A tryptophan lies among acidic side chains and histidines on a helical face of the target, a DUF2935 domain-containing protein from Bacillota. A 78-residue, three-helix minibinder is modelled against this face.

Target sequence: MQFYYGEQMPLRILDEGEFWKHQEAEHTEVIRALVPNLEQRFVQALQEWEQELSRTQATFVQYIETAVRGGAYLQPAFYEQVLELVQFALQESEQFIMLLNQLGTESEALKHNPTAITVLNHIRRESEYFIGIARALLYSQ

Starting binder: MRDDLRDALRRLLGDGGGDLSSLKRGFTRVRRLFYAFLRDIVRSSSSSSSSSSRRAFARVVFFIRILELFQELMKEQQ

Predicted complex (target, then binder):
């Protein structure tokens, strides 16, 4: 897969980051809803992750607002700020996948729920999609 | 995110952003239907028959395949 963002790179990756961080935050709610007997340590971890992921989504929204004002997205200093945010968001998604893997292997409640396991695997693939986009961008710099 | 800001962003992205935006809207619509279905099967799980459970699981797999088709189409727009 090749990513050619050109002069629109700040806007495209900010749009992707906002979108997928929103999805990841919602996934924490989906897992808790699917597994009502989920162990408390995992319920608490998912609640904390929801806050973190929502905060990152909000940061992407703030960057989008800045980008659309007066052509700010064309400035090299802004571009550097976007790359730093994407690097953070990438590492955050990698850590979130570690939690998803821990859930799938350590949660007795989740691993005995075939529907929850199937949804969990799909949820992981959504995070992997964003990670792929972020890596493709950052490694082309 | 405010609708006027989202509209401004989409306009700046142009035709390439328009195709991706359309795919994201379709993905979001299917995802909302999927989440509603998941809530329904959790709510009704206490008295399900085995054939009803197999049909529900098949529907979960179907939704996931559609969502993942959207992801592949989005990847092609990148």
């Amino acid at each position: 897969m090749q990513f050619y963002y050109g002069e629109q790179m700040p806007l495209r990756i900010l749009d992707e980051g906002e979108f997928w961080k929103h999805q990841e935050a919602e996934h924490t709610e989906v897992i808790r809803a699917l597994v009502p007997n989920l162990e408390q340590r995992f319920v608490q971890a998912l609640q904390e992750w929801e806050q973190e992921l929502s905060r990152t989504q909000a940061t992407f929204v703030q960057y989008i607002e800045t980008a659309v004002r007066g052509g700010a997205y064309l400035q090299p200093a802004f571009y550097e700020q976007v790359l730093e945010l994407v690097q953070f968001a990438l590492q955050e998604s990698e850590q979130f996948i570690m939690l998803l893997n821990q859930l799938g292997t350590e949660s007795e409640a989740l691993k005995h729920n075939p529907t929850a396991i199937t949804v969990l695997n799909h949820i992981r693939r959504e995070s992997e999609y964003f990670i792929g986009i972020a890596r493709a961008l950052l490694y082309s710099q | 995110m405010r609708d006027d800001l989202r509209d401004a962003l989409r306009r700046l992205l142009g035709d390439g952003g328009g195709d991706l935006s359309s795919l994201k809207r379709g993905f979001t619509r299917v995802r909302r239907l999927f989440y509603a279905f998941l809530r329904d099967i959790v709510r009704s799980s206490s008295s399900s028959s085995s054939s009803s459970s197999r049909r529900a699981f098949a529907r979960v797999v179907f939704f996931i395949r559609i969502l993942e088709l959207f992801q592949e189409l989005m990847k092609e727009q990148q």

All structures and outcomes here come from prediction, and none has been measured. Each trial makes substitutions in the parent sequence, the best binder so far.

## Trial 1: K24R, Y35N, K75P, Q78F

On binder helix 2, Lys24 forms salt bridges with target Asp15 and Glu16, and Tyr35 touches target Val30. Near the binder's end, Lys75 and Gln78 hydrogen-bond to target Tyr129. The modelled interface deteriorates sharply, and the binder cannot be placed reliably. Proline may disrupt helix 3, though its effect is not isolated.

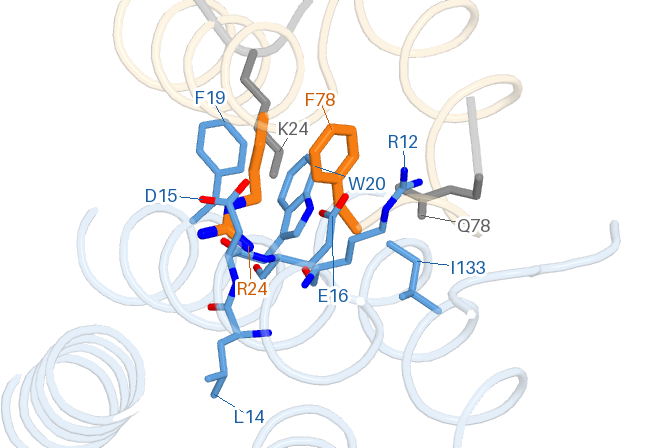
Q78F and K24R overlaid on the parent's pose near target Asp15, Glu16 and Ile133, with old side chains gray, new ones orange and target residues blue. These views use one predicted model apiece and draw its polar contacts as dashes; the discussion ignores those that don't recur across predictions.

## Trial 2: R31K, V42G, F57H

The binder's Arg31 engages target Gln23 and Glu26, Val42 meets target Leu34, and Phe57 covers target Thr115 and Thr118. The modelled interface improves, and this becomes the parent sequence.

Lys31 hydrogen-bonds to target Gln23 and His27 and pairs with target Glu126, linking distant parts of that chain. His57 hydrogen-bonds to target Thr115. Gly42 makes little contact, but binder Ile41 now reaches target Leu34, and binder Tyr35 and Arg39 bond to target Glu26 and Glu29, respectively. The richer polar network probably helps, with no single substitution identifiable as the cause.

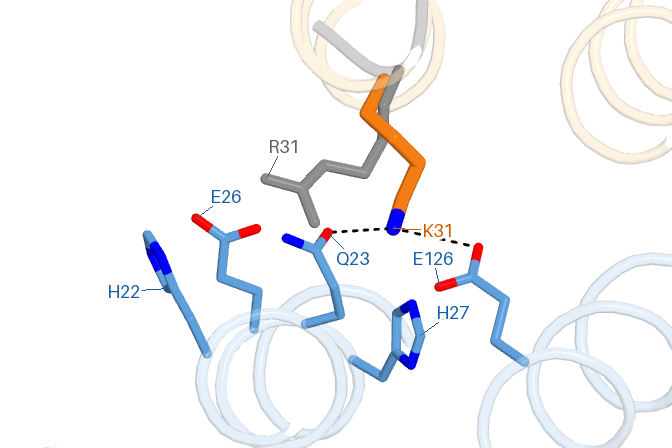
R31K among target Gln23, Glu26, His27 and Glu126.

## Trial 3: G14R, F62A, K75R

Binder loop residue Gly14 grazes target Gln8, Phe62 has no lasting contact, and Lys75 rests on target Tyr129. The modelled interface holds level, so the parent sequence stays. Arg14 leans on target Gln8 without evident benefit, and Arg75 reproduces the lysine's contacts.

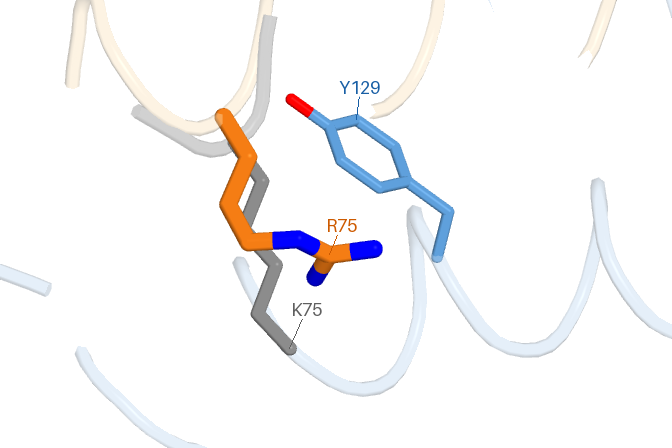
K75R beside target Tyr129.

## Trial 4: L13F, K24R, K75R

Leu13, on binder helix 1, touches target Leu11 and Arg12, while the two lysines meet the target's Asp15–Glu16 pair and Tyr129. There is little net change. Phe13 loses contact, but both arginines keep the lysines' partners, suggesting that either positive side chain serves at position 24.

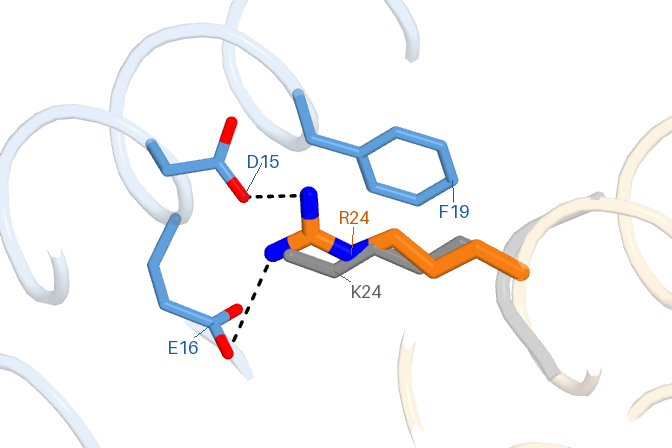
K24R with target Asp15, Glu16 and Phe19.

## Trial 5: L9G, R32Y, K75R

Binder Leu9 lies against target Leu11, Asp15 and Ile64, Arg32 pairs with target Glu26, and Lys75 meets target Tyr129. The modelled interface is essentially unchanged. Arg75 stays on the tyrosine, while Gly9 and Tyr32 disengage, so their predecessors' contacts appear dispensable.

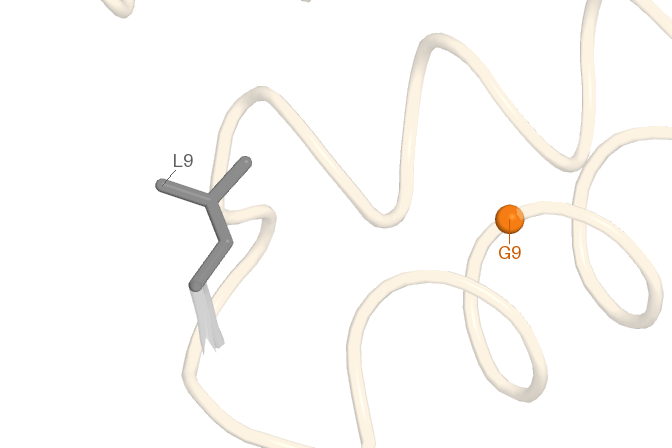
L9G with the old binder overlaid on the new pose and no target residue near enough to draw.

## Trial 6: M1W, K24S, S45L

The binder's Met1 touches target Val61 and Ile64, Lys24 holds the acidic pair, and Ser45 skims target Pro36. Here the modelled interface deteriorates. None of the new residues keeps a steady contact. Losing the salt bridges at position 24 is the likeliest cause, since contacts around helix 1 have been shed without cost.

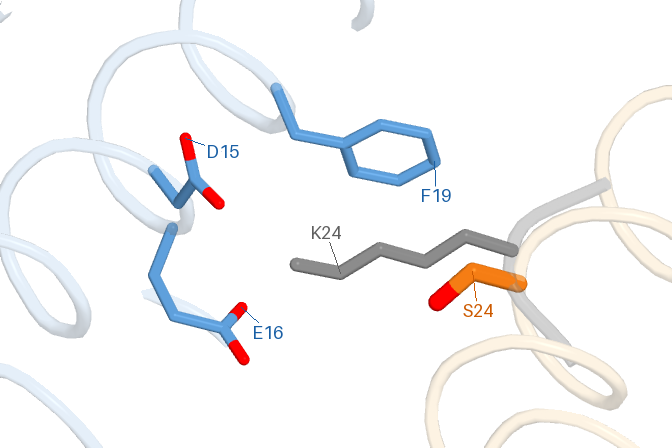
K24S near target Asp15, Glu16 and Phe19.

## Trial 7: F27N, R39Q, E68M, M74I

Binder Phe27 nestles against target Phe19, Trp20 and Glu126, and Arg39 pairs with target Glu29. On helix 3, Glu68 engages target His122 and Arg125, and Met74 touches target Trp20. A large deterioration follows, leaving no trustworthy placement. Removing an aromatic ring and two salt-bridging charges together may be too much.

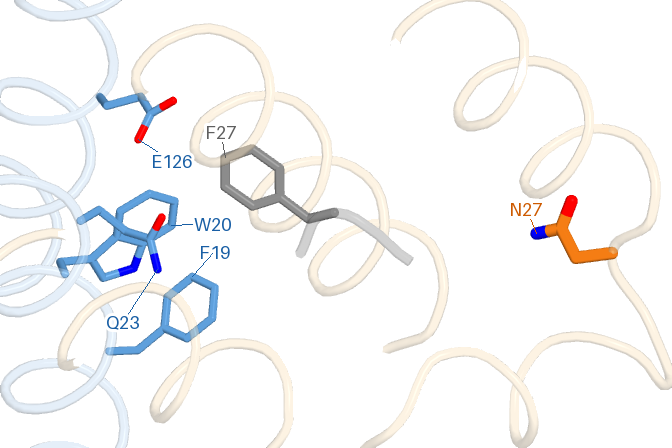
F27N overlaid on the parent's pose by target Phe19, Trp20, Gln23 and Glu126.

## Trial 8: K24N, R39F, E68W

All three binder residues form salt bridges: Lys24 with target Asp15 and Glu16, Arg39 with target Glu29, and Glu68 with target Arg125. The modelled interface deteriorates markedly. Asn24 hardly reaches the target, while Phe39 and Trp68 rest on target Ala33 and Arg125, respectively. Aromatic bulk apparently does not make up for the lost charge pairs.

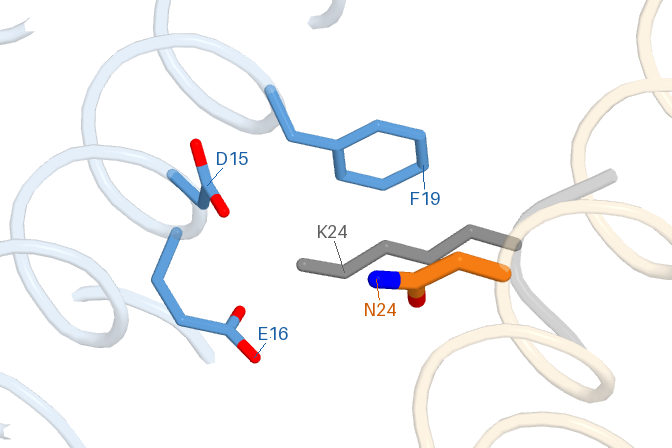
K24N facing target Asp15, Glu16 and Phe19.

## Trial 9: F27D, K31S, Q71K, K75I

Binder Phe27 adjoins target Trp20, Lys31 bridges to target Glu126, Gln71 brushes both, and Lys75 meets target Tyr129. The deterioration is severe, and the binder's position becomes uncertain. Plausibly, Asp27 brings negative charge toward target Glu126 just as the compensating Lys31 disappears.

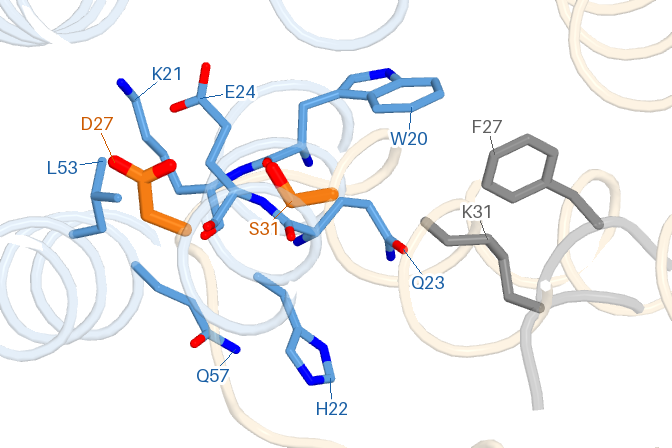
K31S and F27D overlaid on the parent's pose, with target Trp20, Lys21, His22 and Gln23.

## Trial 10: K24F, H57E, I64V, E68Y

Binder Lys24 holds the acidic pair, while His57, Ile64 and Glu68 run along target Thr115, Thr118, His122 and Arg125. The modelled interface deteriorates greatly. Phe24 sits against target Trp20 and Tyr129, Val64 retains only target Thr118, and Glu57 and Tyr68 lose steady contact. Missing salt bridges are again a likely contributor.

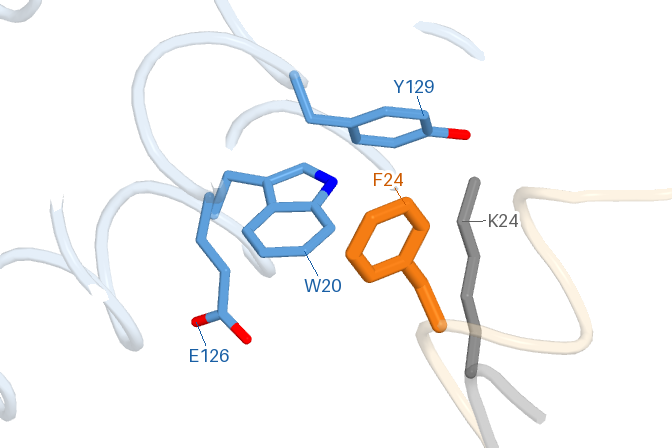
K24F near target Trp20, Glu126 and Tyr129, with the old binder overlaid on the new pose.

## Trial 11: G17I, R39H, E68K, M74R

Binder Gly17 grazes target Arg12, Arg39 and Glu68 pair with target Glu29 and Arg125, and Met74 touches target Trp20. With these substitutions the modelled interface deteriorates. His39 hydrogen-bonds to target Glu29, and Arg74 pairs with target Glu16, which binder Lys24 releases. Lys68 puts positive charge beside target Arg125, so repulsion may contribute.

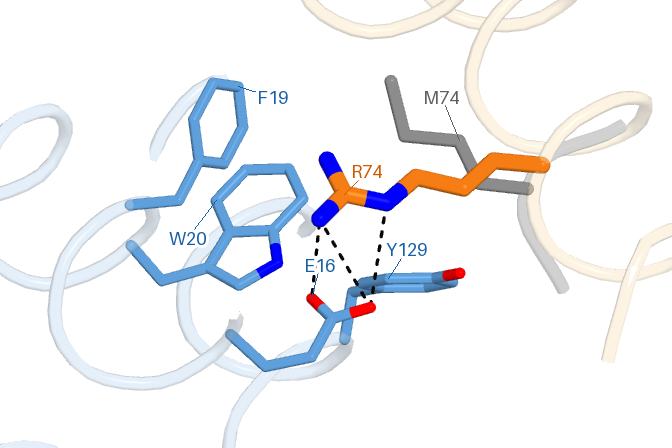
M74R among target Glu16, Phe19, Trp20 and Tyr129.

## Trial 12: L20F, F34I, L67F

On the binder, Leu20 contacts target Arg12, Phe34 skims target Val119, and Leu67 meets target His122. The modelled interface deteriorates steeply. Both new phenylalanines keep the leucines' partners, and Phe20 adds target Glu16. Some contacts near the binder's N-terminus vanish, but they also do in neutral trials, so the contacts leave this result unexplained.

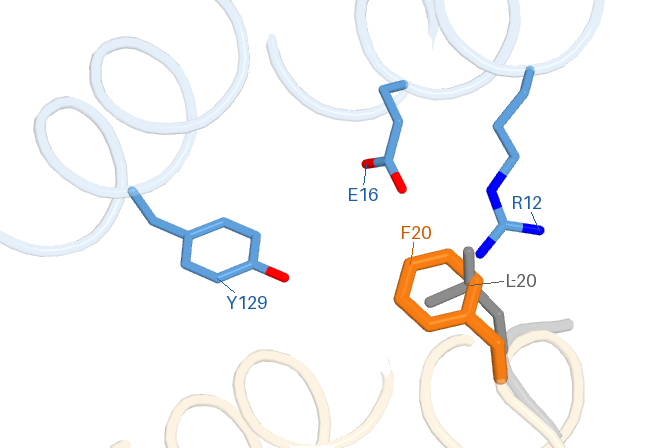
L20F with target Arg12, Glu16 and Tyr129.

## Trial 13: K31I, Y35F, V61I, K75E

Binder Lys31 links target Gln23, His27 and Glu126, and Tyr35 hydrogen-bonds to target Glu26. Val61 brushes target Thr118, and Lys75 meets target Tyr129. A sharp deterioration leaves no dependable model of the complex. Neither Ile31 nor Phe35 can form side-chain hydrogen bonds, which probably undoes the central polar network.

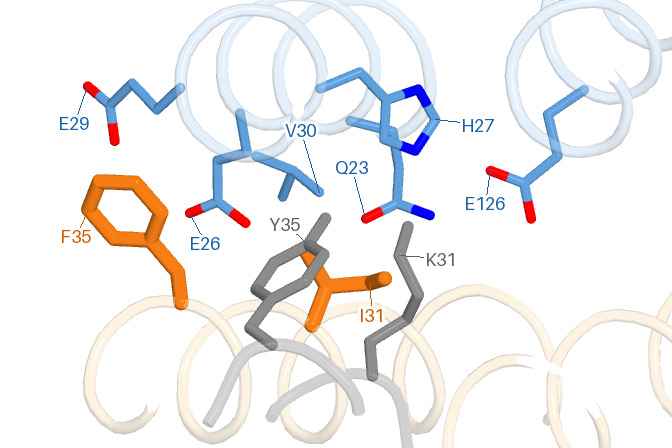
Y35F and K31I near target Gln23, Glu26, His27, Val30 and Glu126.

## Trial 14: R2K, F27L, K31I

Binder Arg2 pairs with target Glu65, Phe27 spans target Phe19, Trp20 and Glu126, and Lys31 holds its polar partners. The modelled interface deteriorates heavily. Lys2 disengages, Leu27 keeps only target Phe19, and Ile31 scarcely reaches target Gln23. The two central substitutions are the likelier culprits, as the Arg2 bridge is lost harmlessly in trial 4.

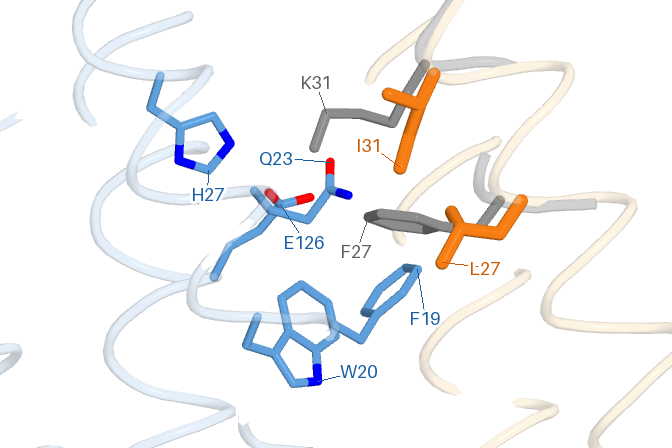
F27L and K31I beside target Phe19, Trp20, Gln23, His27 and Glu126.

## Trial 15: Y35K, I41V, Q78R

Binder Tyr35 contacts target Glu26 and Val30, Ile41 touches target Leu34, and Gln78 hydrogen-bonds to target Tyr5, Glu16 and Tyr129. The modelled interface fares about the same. Lys35 forms a salt bridge with target Glu26, perhaps replacing the hydrogen bond. Val41 keeps its partner, and Arg78 settles on target Ile133.

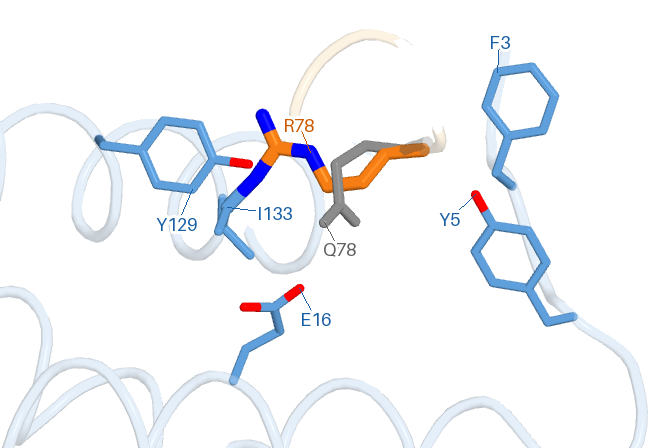
Q78R among target Phe3, Tyr5, Glu16, Tyr129 and Ile133.

## Trial 16: L5F, L13M, L38I, K75A

Binder Leu5 touches target Ile64 and Glu65, and Leu13 meets target Leu11 and Arg12. Leu38 contacts target Leu34 and Val119, and Lys75 rests on target Tyr129. No appreciable change results. Phe5 and Met13 disengage, while Ile38 lies against target Val30 and Leu34. Ala75 keeps the backbone hydrogen bond to target Tyr129, suggesting that a long side chain is optional there.

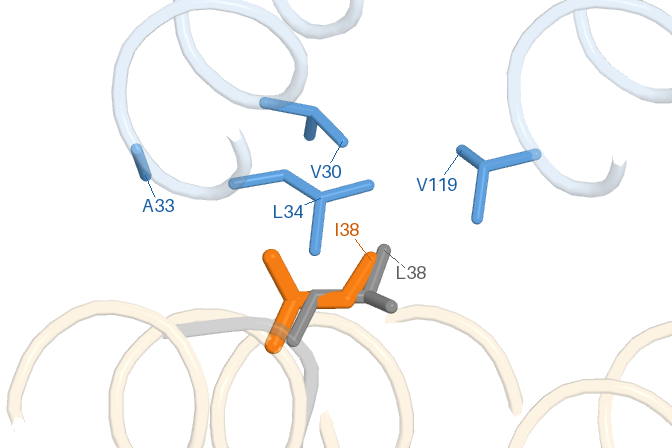
L38I with target Val30, Ala33, Leu34 and Val119.

## Trial 17: L9A, S53K, Q71L, K75R

Binder Leu9 contacts target Leu11, Asp15 and Ile64, and Ser53 has no steady partner. Gln71 only brushes the area around target Trp20, and Lys75 meets target Tyr129. The modelled interface improves, and all four substitutions are kept.

Leu71 fits against target Trp20, Glu126 and Tyr129, and binder Met74 joins Arg75 on that tyrosine. Ala9 makes only glancing contact, and Lys53 nothing steady. Nonpolar packing against the aromatic rings is the most plausible gain, though Q71L is never tested alone.

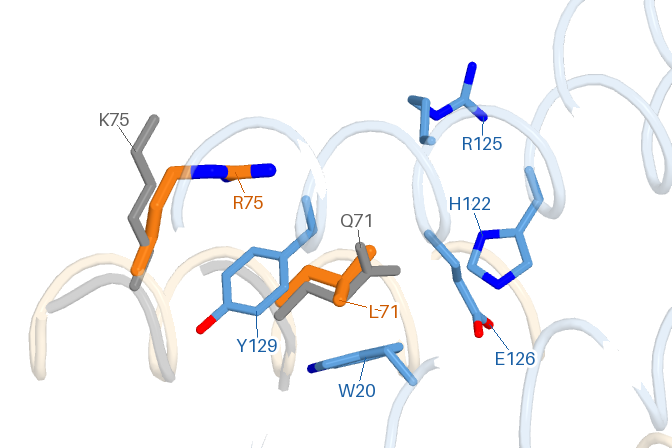
Q71L and K75R by target Trp20, His122, Arg125, Glu126 and Tyr129.

## The resulting design

The best design overall comes from trial 17 and carries L9A, R31K, V42G, S53K, F57H, Q71L and K75R.

Final binder: MRDDLRDAARRLLGDGGGDLSSLKRGFTRVKRLFYAFLRDIGRSSSSSSSSSKRRAHARVVFFIRILELFLELMREQQ

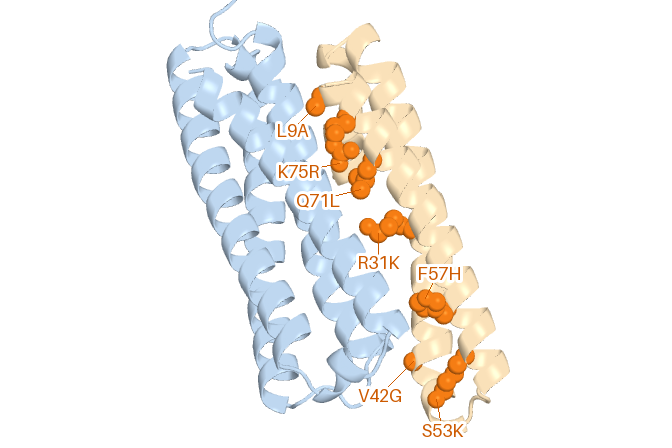
The final complex, with the target pale blue, the binder pale orange and side chains that differ from the start as orange spheres.

## What this target wants

The predictions favor an interface carried by binder helices 2 and 3, although grouped substitutions make each assignment an inference. Around target Phe19, Trp20 and Tyr129, they favor the binder's aromatic Phe27 and nonpolar Leu71 and Met74.

Matched charges surround this patch: lysine or arginine at binder position 24 for target Asp15 and Glu16, Lys31 for target Glu126 and nearby Gln23 and His27, Arg39 for target Glu29, and Glu68 for target Arg125 and His122. Binder position 35 suits a hydrogen-bond donor for target Glu26, and positions 38 and 41 suit aliphatic side chains against target Leu34.

Helix 1 tolerates several substitutions, and position 75 accepts arginine or alanine. The predictions disfavor removing or reversing the charges at positions 24, 31 and 68, shrinking Phe27 or making it polar, and trading salt bridges for aromatic bulk.